# Fitting a nanobody to SH3 domain-binding glutamic acid-rich-like protein 3

How does a binder grip a surface that mixes greasy side chains, polar loop residues and positive charges? Nonpolar patches need covering, yet any polar group that is shut away from water needs a new partner. That is the problem posed by this site on SH3 domain-binding glutamic acid-rich-like protein 3, from the Clupeocephala group of fishes. The binder is a nanobody of 116 residues. All structures and binding outcomes here are computed, and none comes from an assay.

Target sequence: MRKGTARSDNIQPVSTPKLFAVSDLRKTPKKVKSQQAEVMRILESKSIKYELIDISVGGAVRDEMRSKSGNPTAIPPQIFNEDQYCGNYDMFSEAVEADTVEQFLKIA

Starting nanobody: EVQLQASGGGLVQAGGSLRLSCAASRSLSDFFGMGWYRQAPGKQRELVASIARDGRTNYPDSVKGRFAISRDNAENTVYLQMNSLKPEDTAVYYCNTYDDDYEEFWGQGTQVTVSS

Predicted starting complex, target first:
């Protein structure tokens, strides 16, 4: 039992990063394909579980990606932890170079 | 093929204003988004403004309230109004567009230099 003056630590629920990406690759440019694949490859190589959110399924999912990132012109891939925006490919790539991927994903 | 022509850069004193223009070779309705980026020597290219097809805009905090993106669909032109310019705004400014399949198109840069 706490003795009354210490701040309780916030114990956050276990969370899983979400990756908004295009699964329908028929007209997807090479740049977007390669960026999405690189994000997936790195997460999997680090054994980081993630949820794939396919924006090919409709405009509502794409609008969710743009609304929640605060960027009405956002393009895939976009990375979130629950409803918290983590960043785009460039920001993810910077985190990889700095070896701070887990901090970028807010899972540490 | 999409061609983008950026113009309007120049030398301006701190506190001054400039308006950049980006003329597209196609109707702006062909793009879901249009934007302006800048790159200073030794720095990574960064977004400074974007505008969606529906007119919603986005700005990073570093320029919010000072820069305004707009467009003229009849002239196929996107503008960046830059006010209250600071020496740290000195950079090469680029416009880009994305189509509905996320294909990027980039213009050549235009130099903006802000002297103190």
């Amino acid at each position: 039992m706490r003795k009354g003056t210490a701040r309780s630590d916030n114990i956050q629920p276990v969370s899983t990063p979400k990756l908004f990406a295009v699964s329908d690759l028929r007209k997807t440019p090479k740049k977007v394909k390669s960026q999405q694949a690189e994000v997936m490859r790195i997460l999997e190589s680090k054994s980081i579980k993630y949820e794939l959110i396919d924006i090919s399924v409709g405009g509502a999912v794409r609008d969710e990606m743009r609304s929640k990132s605060g960027n009405p012109t956002a393009i895939p891939p976009q990375i979130f932890n629950e409803d918290q925006y983590c960043g785009n490919y460039d920001m993810f790539s910077e985190a990889v170079e700095a070896d701070t991927v887990e901090q970028f994903l807010k899972i540490a | 093929e999409v061609q983008l022509q950026a113009s309007g850069g120049g030398l301006v004193q701190a506190g001054g204003s400039l308006r950049l223009s980006c003329a597209a070779s196609r109707s702006l309705s062909d793009f879901f988004g249009m934007g302006w980026y800048r790159q200073a020597p030794g720095k990574q290219r960064e977004l400074v403004a974007s505008i969606a097809r529906d007119g919603r805009t986005n700005y990073p905090d570093s320029v919010k309230g000072r820069f305004a993106i707009s467009r003229d669909n009849a002239e196929n032109t996107v503008y960046l109004q830059m006010n209250s310019l600071k020496p740290e705004d000195t950079a090469v400014y680029y416009c880009n567009t994305y189509d509905d399949d996320y294909e990027e198109f980039w213009g050549q840069g235009t130099q903006v230099t802000v002297s103190s």

Residues are numbered sequentially along each chain, without an antibody numbering scheme. The nanobody's binding loops are CDR1, CDR2 and CDR3. Each design is made from the running best and compared with it, beginning with the starting nanobody.

## The Arg66 and Thr73 patch and the target's lysines

What does F32L, a replacement in CDR1, do to the starting nanobody? It is predicted to diminish binding. The binder's Phe32 rests against the target's Arg66, in a helix, and Thr73, in a loop. With leucine there, the complex cannot be modelled with confidence, so the new contacts are unknown. Leucine is still hydrophobic but lacks the flat aromatic face that can lie along an arginine, which suggests that shape matters here as well as greasiness. Phe32 stays.

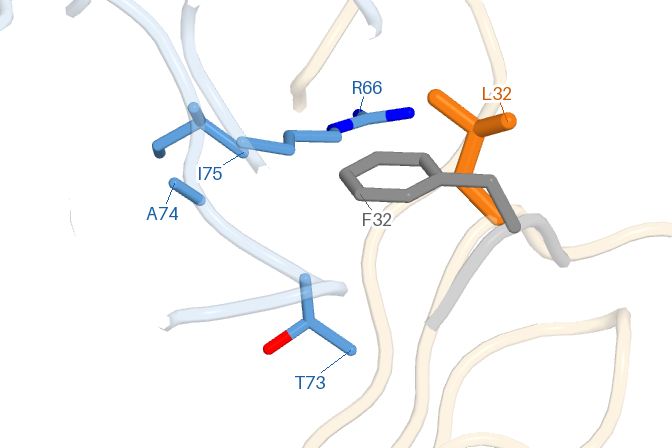
F32L laid onto the earlier design's pose near the target's Arg66, Thr73 and Ile75, with the old side chain gray, the new one orange and target residues blue. Dashes in these pictures mark polar contacts in a single prediction; only those that persist from model to model count as bonds in the text.

How does the nanobody respond to E104W in CDR3? Predicted binding is diminished. The binder's Glu104 lies against the target's helical Lys31 and forms a salt bridge with it, a pairing of opposite charges. Tryptophan offers a broad ring but no negative charge, and no reliable pose emerges for this design. Losing the charge pair is a plausible cause, though the added bulk could also contribute.

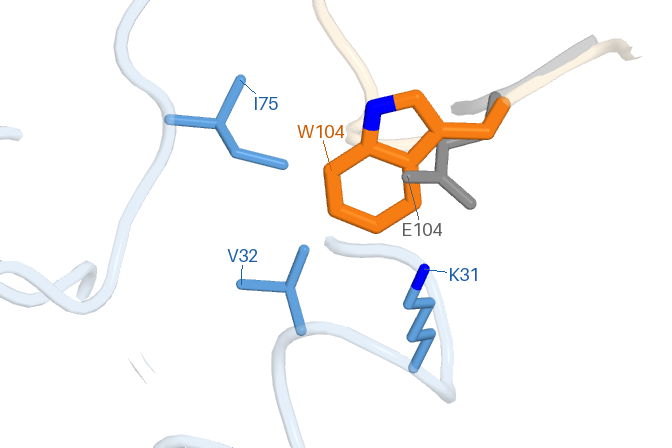
E104W laid onto the earlier design's pose, with the target's Lys31, Val32 and Ile75.

And what about E104K at the same position? This replacement is also predicted to diminish binding. Lysine is flexible and much slimmer than tryptophan, but it brings a positive charge to the place where glutamate pairs with the target's Lys31. The placement of the binder is again uncertain. Both replacements remove the carboxylate, so the simplest inference is that this part of the target favors an acidic partner. The running best keeps Glu104.

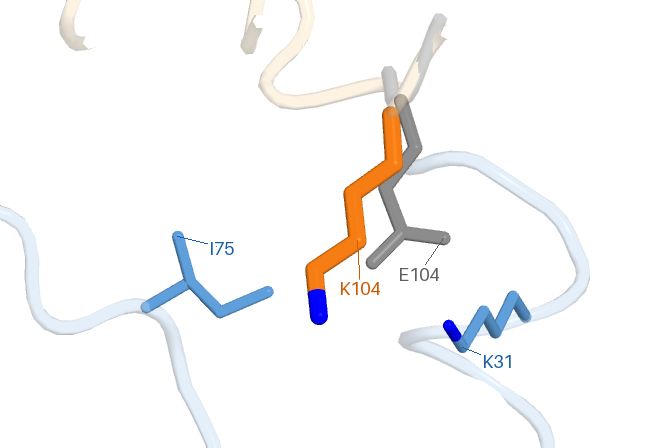
E104K laid onto the earlier design's pose, with the target's Lys31 and Ile75.

What follows from D101S, a little earlier in CDR3? The design is predicted to diminish binding. The binder's Asp101 touches Lys27 in a target loop, although no salt bridge is modelled between them. Serine is shorter and neutral, and the resulting model is too uncertain to read contacts from. Opposite charges attract even without a close pairing, so aspartate may be contributing more than its simple contact suggests. It is retained.

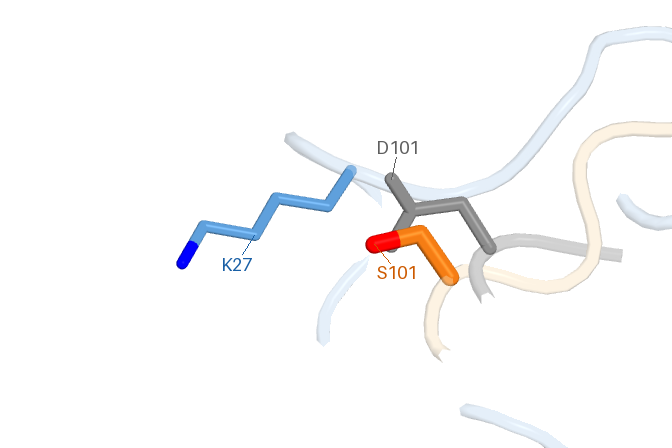
D101S beside the target's Lys27.

## Around the loop from Gly70 to Pro76

What is the effect of S50M, at the start of CDR2? The prediction is for diminished binding. The binder's Ser50 sits against the target's Thr73 and forms a hydrogen bond to it. Methionine is considerably longer and has no hydroxyl, and the nanobody finds no dependable position on the target. A short side chain making a close polar contact probably has little spare room around it, so crowding may add to the loss of the hydroxyl.

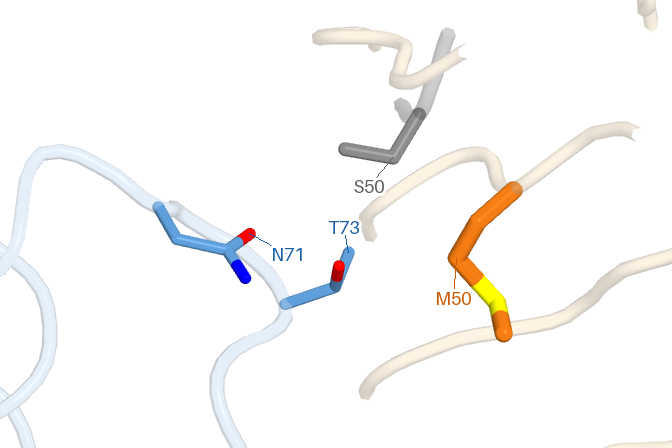
S50M with the target's Asn71 and Thr73.

Back in CDR1, how does F32W fare? It is predicted to diminish binding. Tryptophan preserves the aromatic character with which the binder's Phe32 meets the target's Arg66 and Thr73, yet it yields no trustworthy pose. Its fused rings are wider than a phenyl ring and carry a polar NH. Aromaticity alone is evidently not enough in these models, and the space may suit phenylalanine's particular outline.

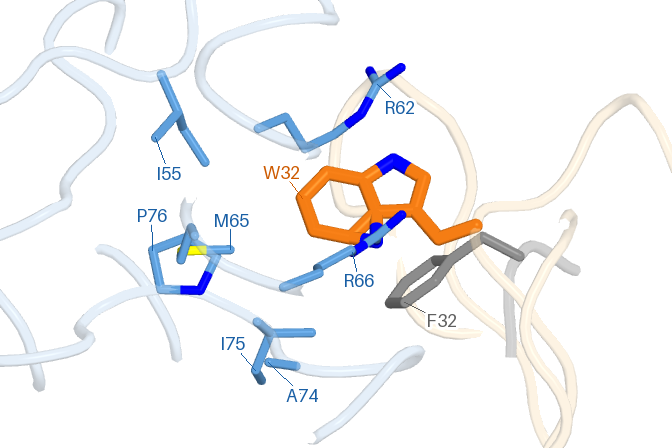
F32W among target residues including Ile55, Arg62, Met65, Arg66 and Ile75.

What happens with F32T instead? Here too, computed binding is diminished. Threonine is small, branched and partly polar, so it would cover much less of the target's Arg66 and Thr73, though the model is too doubtful to confirm this. An aliphatic, a larger aromatic and a small polar side chain have now each fallen short of Phe32. Together they suggest a need for a flat hydrophobic ring of about that size, and the running best keeps it.

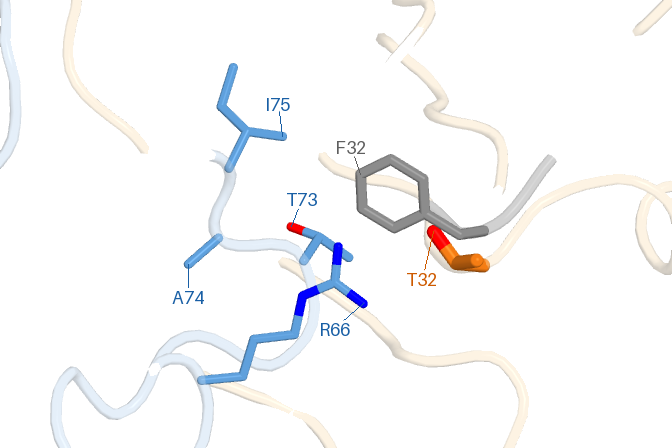
F32T with the target's Arg66, Thr73, Ala74 and Ile75.

Does S50K in CDR2 alter the prediction? Yes, it is expected to diminish binding. Lysine can donate hydrogen bonds, but its amino group lies at the end of a long chain, far beyond where the binder's serine meets the target's Thr73. No convincing arrangement of the complex results. As with methionine, excess length is a likely problem, and burying a charge could add to the cost. The starting nanobody remains the running best.

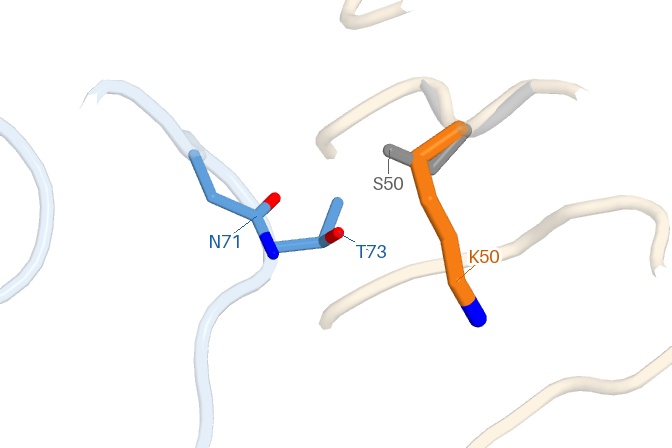
S50K laid onto the earlier design's pose, with the target's Asn71 and Thr73.

What comes of N58F, farther along CDR2? This replacement is predicted to boost binding. The binder's Asn58 hydrogen-bonds to the target's Asn71 and touches both Asn71 and Pro72. Phenylalanine gives up the hydrogen bond and the Pro72 contact while still lying against Asn71. Elsewhere, the binder's Tyr102 gains a contact with the target's Arg62.

The contacts alone do not settle why this helps. A hydrogen bond near the surface competes with water and can be worth little, so a ring covering the loop may be the better trade. A small shift of the whole binder may also play a part. N58F is carried forward in the new running best.

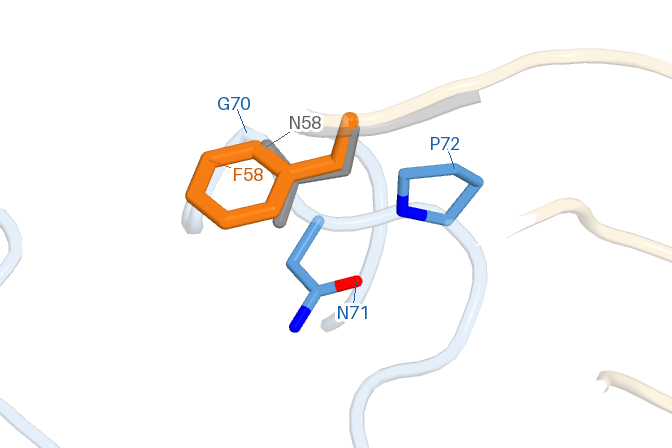
N58F with the target's Gly70, Asn71 and Pro72.

## The Ile55 and Ile75 cluster and neighboring Thr73

With Phe58 in place, what does Y102H do in CDR3? It is predicted to diminish binding greatly. In the running best, the binder's Tyr102 nestles among the target's Val22, Ile55, Arg62, Ile75 and Pro76, a largely nonpolar cluster assembled from helix and loop residues. With histidine, the binder can no longer be placed with any assurance. The smaller, more polar ring probably fills this space poorly and pays more to leave water. Tyr102 is kept and appears to be a major anchor.

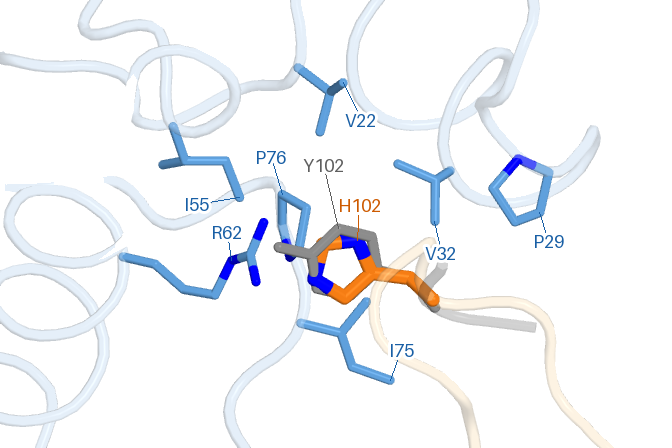
Y102H among target residues including Val22, Ile55, Arg62, Ile75 and Pro76.

How does G33A in CDR1 compare with the running best? It gives a large predicted boost to binding. The binder's Gly33 only grazes the target's Thr73, whereas the added methyl group of alanine sits firmly against it. Alanine probably fills a small gap, and it may also steady the backbone, since it allows fewer conformations than glycine.

The binder's Tyr102 loses its contact with the target's Arg62 in this design, so that contact does not seem essential to a favorable prediction. G33A joins N58F in the running best.

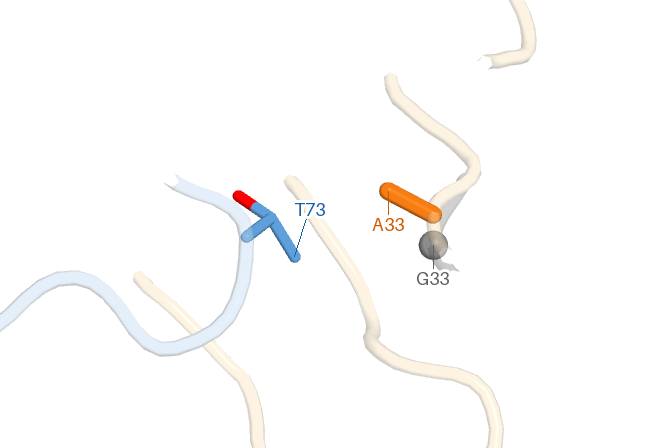
G33A next to the target's Thr73.

On this new background, what is the result of S50L in CDR2? Predicted binding is sharply diminished. Leucine removes the hydroxyl through which the binder's Ser50 bonds to the target's Thr73 and substitutes a branched hydrocarbon. The modelling does not arrive at a credible pose. The contrast with Ala33 is useful: Thr73 accepts extra nonpolar contact from one binder position, while position 50 seems to have no room for it. Serine stays.

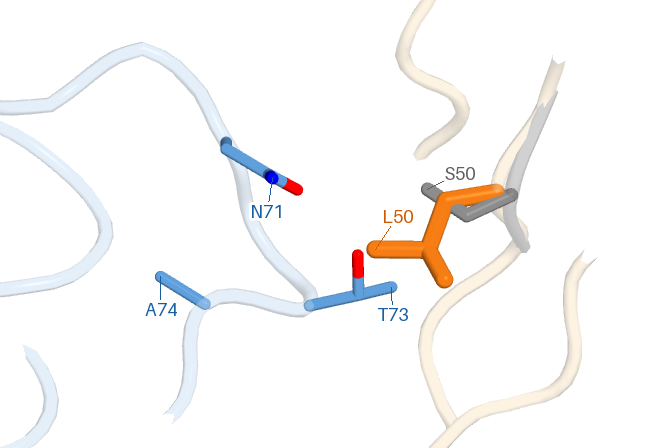
S50L laid onto the earlier design's pose, with the target's Asn71, Thr73 and Ala74.

## CDR2 beside Pro72 and Thr73

What difference does T57S make? Predicted binding is essentially unchanged. The binder's Thr57 merely brushes the target's Pro72, and serine does the same. The replacement retains a hydroxyl and removes a methyl group that apparently does little at the interface. With nothing gained, the running best keeps threonine.

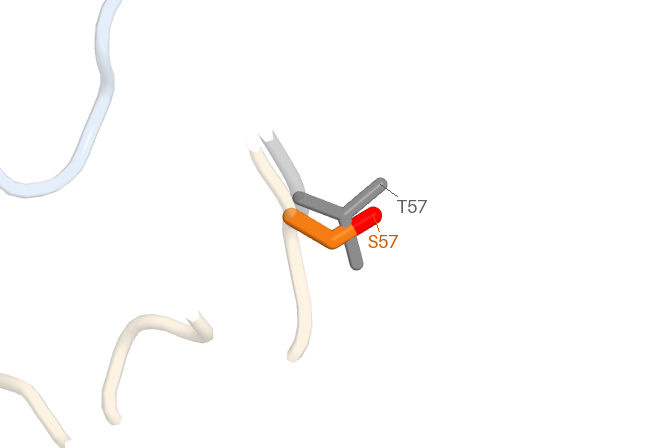
T57S, with no target residue close enough to be drawn.

What about R56I, one position earlier? The replacement is predicted to diminish binding. The binder's Arg56 leans on the target's Pro72, and isoleucine touches the same residue, so the contacts do not explain the loss. Arginine's long, flexible chain may drape over the proline ring more easily than a short, branched one, or its charge may matter. A more hydrophobic side chain is not automatically a better partner for proline, and Arg56 is retained.

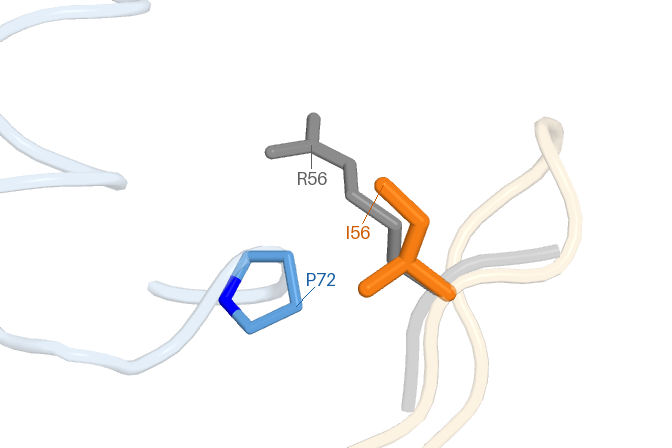
R56I beside the target's Pro72.

How does the design with S50N perform? Its computed binding is diminished. Like serine, the binder's Asn50 touches the target's Thr73 and hydrogen-bonds to it, so the contacts give no direct reason for the drop. Asparagine is nevertheless larger, as are methionine, lysine and leucine. Limited space is an inference that fits all of them: keeping the hydrogen bond does not make up for outgrowing serine. Ser50 remains in the running best.

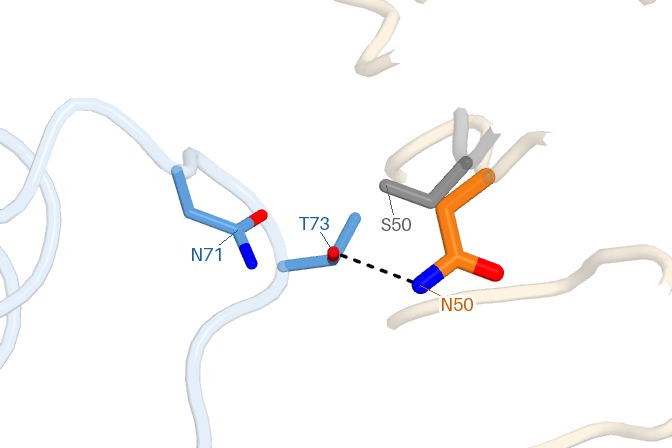
S50N with the target's Asn71 and Thr73.

## CDR3 beside Lys27

What does D101E do to the running best? It leaves predicted binding about the same. The binder's Asp101 touches the target's Lys27, and the longer glutamate keeps that contact while adding a salt bridge. An exposed salt bridge can bring little net benefit, because both charges give up some water and two flexible chains must hold still. Taken with the serine result, this suggests that a negative charge near Lys27 matters more than the exact pairing. The replacement is not carried forward.

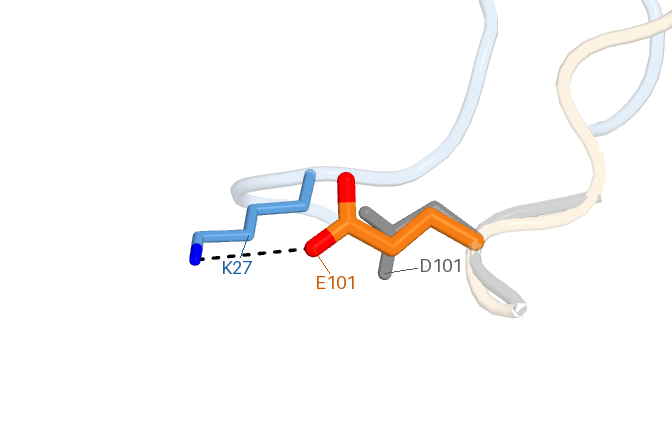
D101E beside the target's Lys27.

## What this target asks of a binder

The best design overall is G33A/N58F, which is predicted to boost binding greatly over the starting nanobody. Its modelled interface is only moderately confident.

Final nanobody: EVQLQASGGGLVQAGGSLRLSCAASRSLSDFFAMGWYRQAPGKQRELVASIARDGRTFYPDSVKGRFAISRDNAENTVYLQMNSLKPEDTAVYYCNTYDDDYEEFWGQGTQVTVSS

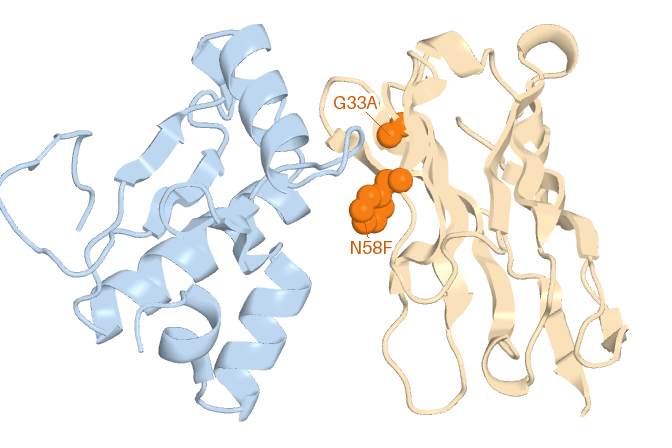
The whole final complex, with the target pale blue, the binder pale orange and the side chains changed by G33A/N58F as orange spheres.

The predictions favor aromatic rings at the binder's main packing positions. Tyr102 fills the cluster formed by the target's Val22, Ile55, Ile75 and Pro76. Phe32 covers Arg66, Thr73 and, in the final model, Ile75, while Phe58 lies over Gly70 and Asn71. Against the target's Thr73 they favor small side chains, with alanine at binder position 33 and hydrogen-bonding serine at 50.

Facing the target's lysines, the models prefer acids: Glu104 for Lys31, and either aspartate or glutamate at 101 for Lys27. Arginine is preferred to isoleucine at 56, beside the target's Pro72, while 57 accepts threonine or serine. The binder's Gln44, Ala52, Tyr98 and Glu103 touch the target's Glu94, Pro72, Ile75 and Pro29 respectively, but their preferences are untested.

The predictions argue against enlarging position 50, changing the ring at 32, putting a smaller polar ring at 102, or removing the negative charge at 101 or 104. They favor a close fit of size and shape over simply adding hydrogen bonds or salt bridges.